Researcher: How does a binder grip a surface where acidic and basic side chains lie among exposed leucines and prolines? Charged groups need compensation for any water they lose, while nonpolar ones need a close fit. That is the problem at this site on the regulatory chain of aspartate carbamoyltransferase, UniProt Q9YBD5.

The target sequence is: MEGEGLLVRKIRSGVVIDHIPPGRAFTMLKALGLLPPRGYRWRIAVVINAESSKLGRKDILKIEGYKPRQRDLEVLGIIAPGATFNVIEDYKVVEKVKLKLPEESQGVLRCPNPTCITRKEREKAVSKMVLVSQDPPAYRCVYCGTTVMGDEIHDLISP

The starting nanobody is: EVQLVESGGGVVQPGGSLRLSCAASGFFFSEYSMSWVRQAPGKGPEWVSSIYSSSGRTMYADSVKGRFTISRDNSKNTLYLQMNSLRPEDTALYYCAKDVTSWEKHDRSSQGTLVTVSS

Structure prediction before any mutation:
Amino acid sequence: MEGEGLLVRKIRSGVVIDHIPPGRAFTMLKALGLLPPRGYRWRIAVVINAESSKLGRKDILKIEGYKPRQRDLEVLGIIAPGATFNVIEDYKVVEKVKLKLPEESQGVLRCPNPTCITRKEREKAVSKMVLVSQDPPAYRCVYCGTTVMGDEIHDLISP
Amino acid sequence: EVQLVESGGGVVQPGGSLRLSCAASGFFFSEYSMSWVRQAPGKGPEWVSSIYSSSGRTMYADSVKGRFTISRDNSKNTLYLQMNSLRPEDTALYYCAKDVTSWEKHDRSSQGTLVTVSS
Repeated sequence: MEGEGLLVRKIRSGVVIDHIPPGRAFTMLKALGLLPPRGYRWRIAVVINAESSKLGRKDILKIEGYKPRQRDLEVLGIIAPGATFNVIEDYKVVEKVKLKLPEESQGVLRCPNPTCITRKEREKAVSKMVLVSQDPPAYRCVYCGTTVMGDEIHDLISP
Repeated sequence: EVQLVESGGGVVQPGGSLRLSCAASGFFFSEYSMSWVRQAPGKGPEWVSSIYSSSGRTMYADSVKGRFTISRDNSKNTLYLQMNSLRPEDTALYYCAKDVTSWEKHDRSSQGTLVTVSS
């Protein structure tokens, strides 16, 4: 009798992201542009610090009605490589993707150097960041050579 | 609505110190990296310092390293810039910006705080 009356319902359509390392659910909402004030148009369920057989602990996101864009998989892969991205239609998983660190990012991950040519609006250069380590995650700017690693990468995702 | 309100500016002699504050509201302050930016009369904006939300790591422009210290208090939604050993070339309007990636665009709701260093 558990299927309807509890805190979190199955969603008819949208996205469910599972196996999120604990503490990263809100970082994902921020990166998708769904953190308040803008995110109030979406029905979102967030489970924080749930038990996980794979990870010990995890976060879970359910975003009802959300239509994922190609950029979303890149963004979420940067934040939570190894998490499971599920597309839901008619209460069924119709697509399942294991998120990965992208080998390179153009225009999504910005350069950490505030004085880089890609940070100057006049120059109109688009950032290009290349993966240089998986663990810890690290990216290097192709223009100025500056490297960013770990959780600081998440601060550099363009809105 | 996002609001950033700067304070703590003033007139000070070379070698003096000032502490700037930036009171933030209208967003989840703790989730955002923050920057200080300054603009001298007749010049474009110049990045001064940033602090990452994730790690708390700080970054400084070469012109201010060793003299300025950025910090934040997430419980008070407040960003700080401690400015020591001030020089006449530090004279500028100082303002804070949300996110390290967008500092070049001024927050139009922000007025900044004026720092004047002169004998």

Modeller: All the structures and binding effects discussed here come from computer prediction, not from laboratory measurement. Numbering is sequential along each chain and follows no antibody scheme. At the start, the binder's Phe28, Glu31 and Tyr32 meet the target between Lys30 and Pro36. Binder residues 52 to 57 face the target's acidic Glu152 and Asp155, while the loop around binder position 100 reaches the target's Arg110 and Arg119.

Researcher: With that as the parent sequence, what does p.Val100Asp do?

Modeller: It is predicted to be harmless, with no real gain, so the parent stays. Asp100 keeps valine's backbone hydrogen bond to the target's Arg119 and adds salt bridges to Arg110 and Arg119. Next door, the binder's Thr101 loses touch with the target's Leu156. That loss and the cost of stripping water from a carboxylate may offset the new charge pairs.

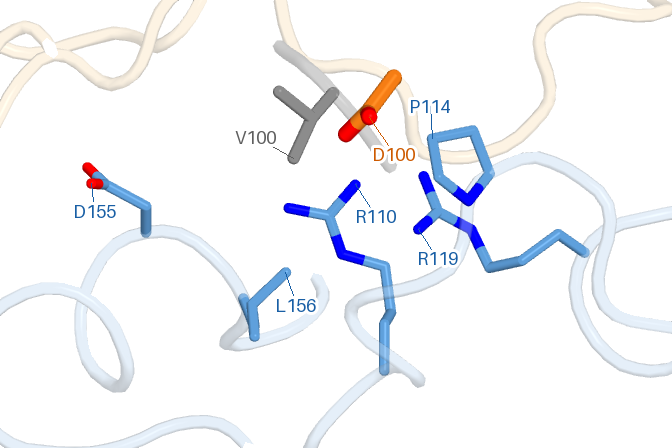
The p.Val100Asp swap, with the old side chain gray, the new one orange, and target residues including Arg110 and Arg119 blue. Here and below, any dashes link polar atoms that lie close in one sampled model; the text follows the consensus of the predictions, so the two can differ.

Researcher: And p.Thr101Arg?

Modeller: This candidate comes out about level in the prediction and is not kept. Thr101 rests against the target's Arg110 and Leu156, with a backbone hydrogen bond to Arg110. The arginine still touches Arg110, but makes its backbone bond to Arg119 and leaves Leu156. A little extra packing elsewhere brings no net benefit.

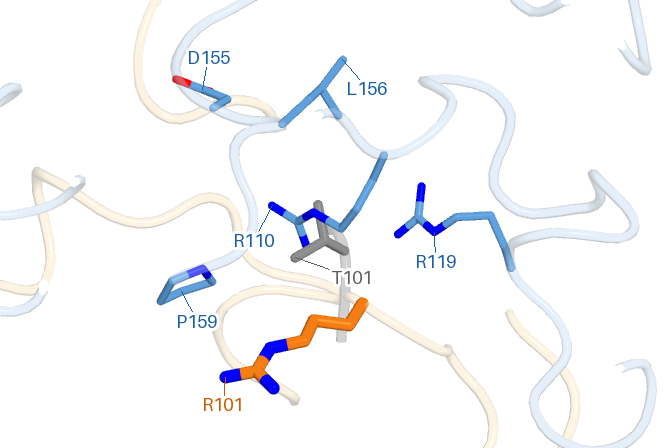
The p.Thr101Arg swap beside the target's Arg110, Arg119 and Leu156.

Researcher: How does p.Val100Phe fare?

Modeller: The modelled interface improves slightly, and this becomes the parent sequence. Valine's backbone bond to the target's Arg119 is absent here, but the ring lies against the target's Pro112 and Leu156, taking over the leucine contact from the binder's Thr101. Covering that nonpolar patch plausibly pays a little better than the charge pairing aspartate offers.

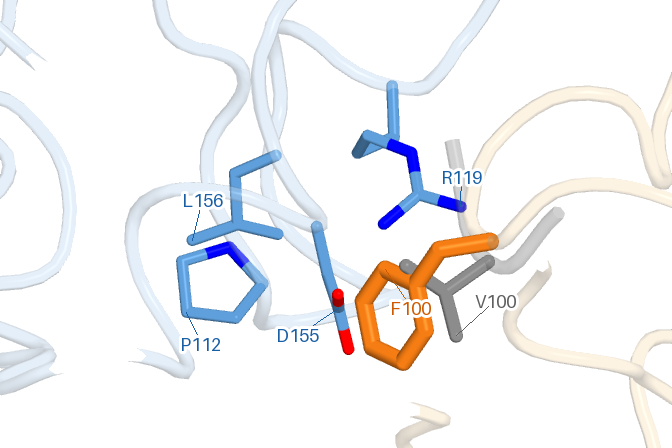
The p.Val100Phe swap with the target's Pro112, Arg119, Asp155 and Leu156.

Researcher: What about p.Tyr52His?

Modeller: It comes out far behind in the prediction and is dropped. Tyr52 lies against the target's Glu152 and Asp155. With histidine, the binder cannot be placed reliably, so there are no new contacts to interpret. The smaller ring may cover too little of that helix.

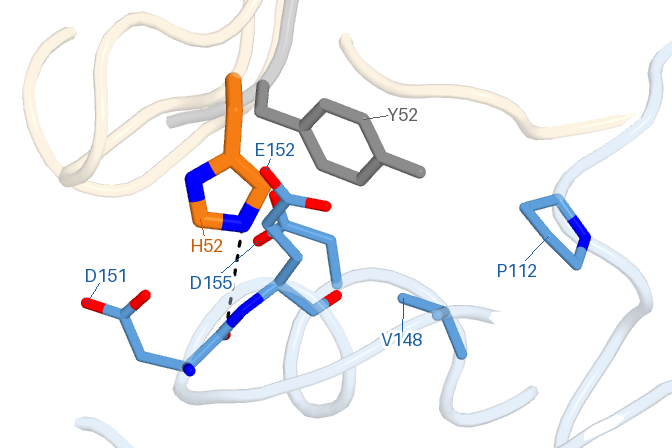
The p.Tyr52His swap near the target's Val148, Glu152 and Asp155.

Researcher: And p.Tyr52Asn at the same position?

Modeller: That is predicted to be very harmful too, and the parent stands. Tyrosine's contacts with the helix give way to an uncertain binding arrangement. Asparagine and histidine can both form hydrogen bonds, which suggests that polarity alone cannot replace the broad tyrosine ring.

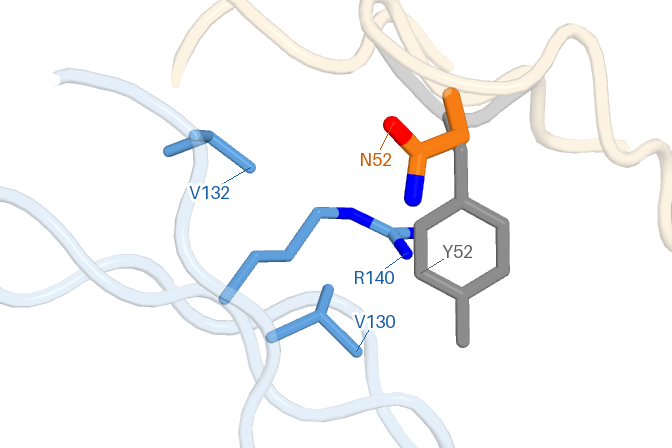
The p.Tyr52Asn swap, with the old binder overlaid on the new pose and the target's Val130, Val132 and Arg140 drawn.

Researcher: What happens with p.Arg57Gln?

Modeller: The modelled interface deteriorates sharply, so arginine stays. Arg57 forms a salt bridge with the target's Glu152, whereas the glutamine candidate has no trustworthy placement. Glutamine is shorter and neutral, so the likely explanation is the loss of a positive charge that can reach this carboxylate.

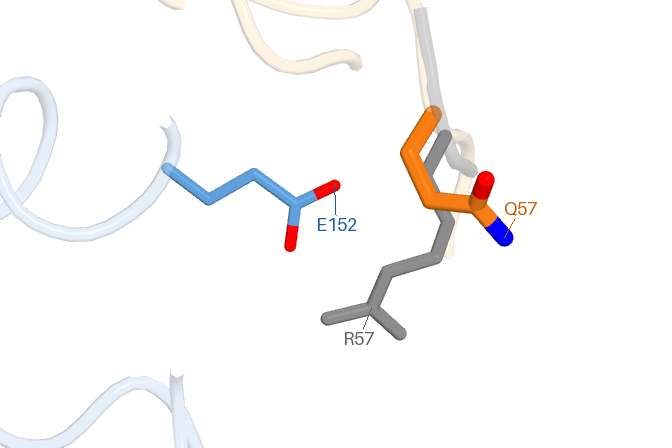
The p.Arg57Gln swap and the target's Glu152.

Researcher: How about p.Thr101Phe?

Modeller: It comes out ahead in the prediction and joins Phe100 in the parent sequence. Before the swap, Thr101 hydrogen-bonds to the target's Arg110 and touches both Arg110 and Arg119. Phenylalanine gives up that bond, keeps both arginine contacts and also reaches the target's Leu156. Arginine offers a hydrocarbon stem and a flat head, so a ring may suit these residues and the leucine better than threonine or another arginine does.

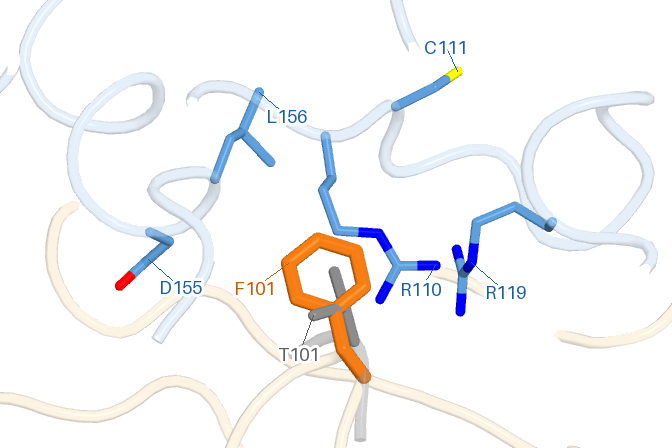
The p.Thr101Phe swap among the target's Arg110, Arg119 and Leu156.

Researcher: What if p.Tyr52Arg and p.Arg57Asn come together?

Modeller: The pair falls far behind in the prediction and is set aside. It removes both the ring against the target's Glu152 and Asp155 and the original salt bridge to Glu152, and no dependable complex emerges. Arginine at binder position 52 does not appear to compensate, though the two effects cannot be separated.

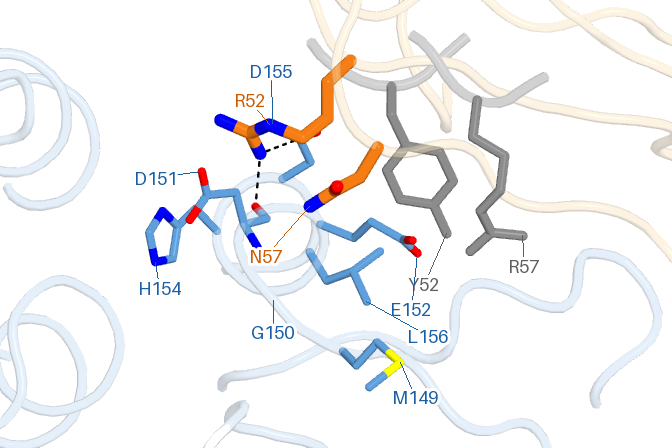
The p.Tyr52Arg and p.Arg57Asn swaps with the target's Asp151, Glu152 and Asp155.

Researcher: And p.Ser33Lys with p.Phe101Asp?

Modeller: Together they are predicted to be strongly harmful, and neither is kept. In the parent, Ser33 touches the target's Asp155, and Phe101 covers the target's Arg110, Arg119 and Leu156. Both new charges look complementary on paper, yet the binder's position becomes too uncertain to assign contacts. This candidate alone cannot tell us which swap is responsible.

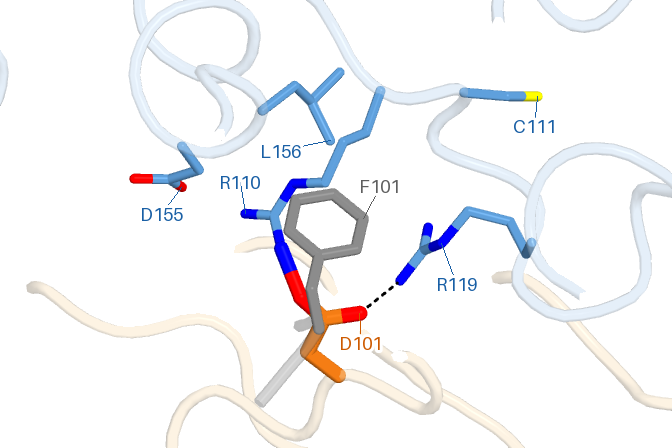
The p.Phe101Asp swap with the target's Arg110, Arg119 and Leu156.

Researcher: What does p.Ser33Lys do by itself?

Modeller: It also comes out far behind in the prediction, leaving the parent unchanged. Serine's contact with the target's Asp155 has no reliable counterpart, because the whole pose is in doubt. Lysine may simply be too long for the space, whatever its charge. Since it suffices for a large setback, the separate effect of aspartate at binder position 101 remains unknown.

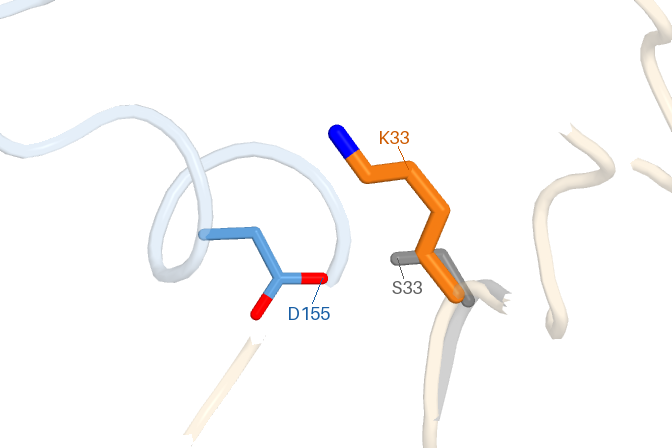
The p.Ser33Lys swap and the target's Asp155, with the old binder overlaid on the new pose.

Researcher: How do p.Phe28Trp and p.Ser33Ala fare together?

Modeller: They are predicted to be helpful, and both enter the parent sequence. Phe28 contacts the target's Phe26, Leu35 and Pro36, and tryptophan retains the first two. Ala33 stays against the target's Asp155 and adds a backbone hydrogen bond to it. The binder's Phe100 now touches Asp155 too, while its Ser54 loses contacts with the target's Asp151 and Glu152. A closer fit around Asp155 could explain the gain, but neither swap can be credited alone.

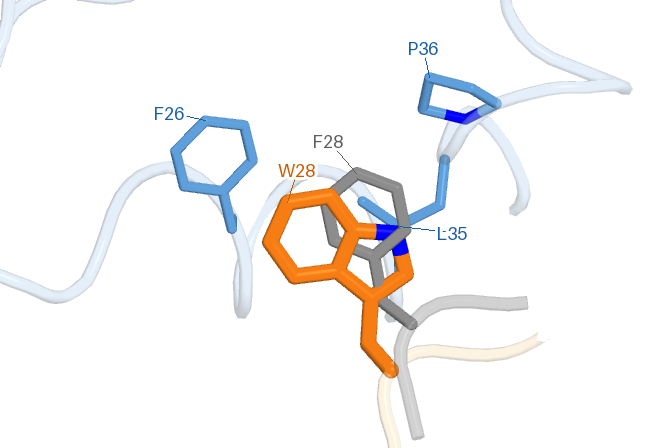
The p.Phe28Trp swap beside the target's Phe26, Leu35 and Pro36.

Researcher: What about p.Tyr32His?

Modeller: The prediction hardly moves, so tyrosine stays. Either ring rests against the target's Lys30. The binder's Glu31 gains contact with that lysine, while its Ala33 loses the backbone bond to the target's Asp155. This position seems less demanding than binder position 52, where the same exchange is very costly.

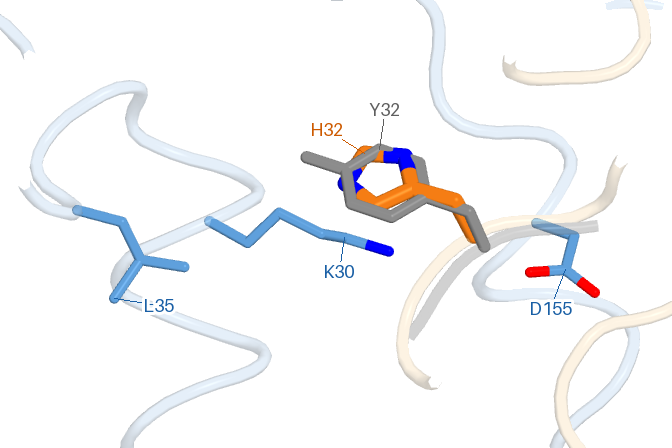
The p.Tyr32His swap with the target's Lys30, Leu35 and Asp155.

Researcher: And p.Glu104Gln?

Modeller: It is predicted to be harmless but no better, and is not carried forward. Glu104 forms salt bridges with the target's Arg110 and Arg119. Glutamine instead hydrogen-bonds to the side chain and backbone of Arg119. Those bonds, from a group that is easier to dehydrate, may make up for the missing charge.

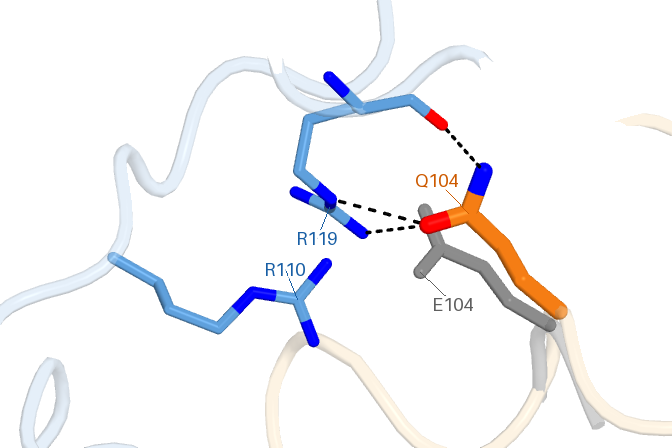
The p.Glu104Gln swap beside the target's Arg110 and Arg119.

Researcher: What happens with p.Tyr52Asn plus p.Glu104Trp?

Modeller: The modelled interface deteriorates severely, and the parent is retained. There, Tyr52 lies against the target's Val148, Glu152 and Asp155, and the binder's Glu104 pairs with both arginines. The candidate has no credible docking arrangement. Asparagine at position 52 is already very damaging alone in an earlier parent, so this says little about the tryptophan.

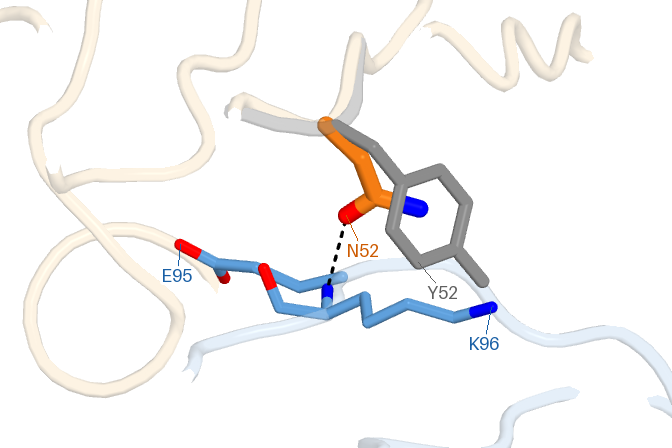
The p.Tyr52Asn swap, with the old binder overlaid on the new pose and the target's Glu95 and Lys96 drawn.

Researcher: Which candidate ranks highest overall?

Modeller: The one carrying p.Phe28Trp, p.Ser33Ala, p.Val100Phe and p.Thr101Phe. It comes out far ahead of the start in the prediction, with a confidently modelled interface.

Its sequence is: EVQLVESGGGVVQPGGSLRLSCAASGFWFSEYAMSWVRQAPGKGPEWVSSIYSSSGRTMYADSVKGRFTISRDNSKNTLYLQMNSLRPEDTALYYCAKDFFSWEKHDRSSQGTLVTVSS

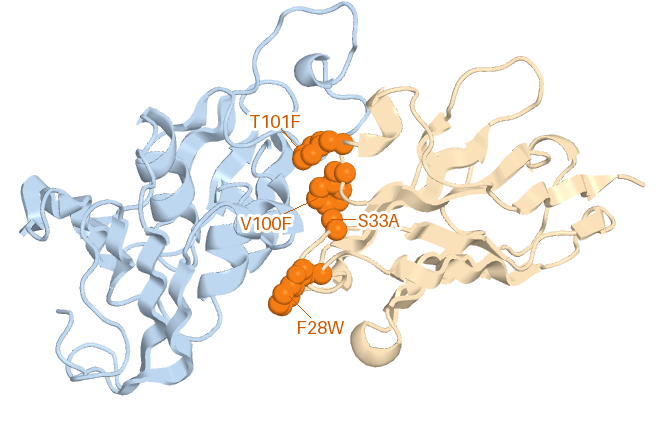
The whole final complex, with the target pale blue, the binder pale orange, and side chains that differ from the start as orange spheres.

Researcher: So what does this target want from a binder?

Modeller: At the target's acidic helix, the predictions favor the binder's Tyr52 lying across Glu152 and Asp155, and its Arg57 pairing with Glu152. The binder's Ser53 and Ser55 add hydrogen bonds there, though no swap tests them. The predictions also favor aromatic rings at binder positions 100 and 101, covering the target's Pro112, Leu156 and neighbouring arginines. A small residue at binder position 33 fits against the target's Asp155, and alanine there is favored together with tryptophan at position 28.

Binder position 32 tolerates histidine and position 104 tolerates glutamine, while aspartate at 100 or arginine at 101 brings no predicted gain. The changes to avoid are trading Tyr52 for a smaller polar residue, removing the charge of Arg57, and putting lysine at position 33.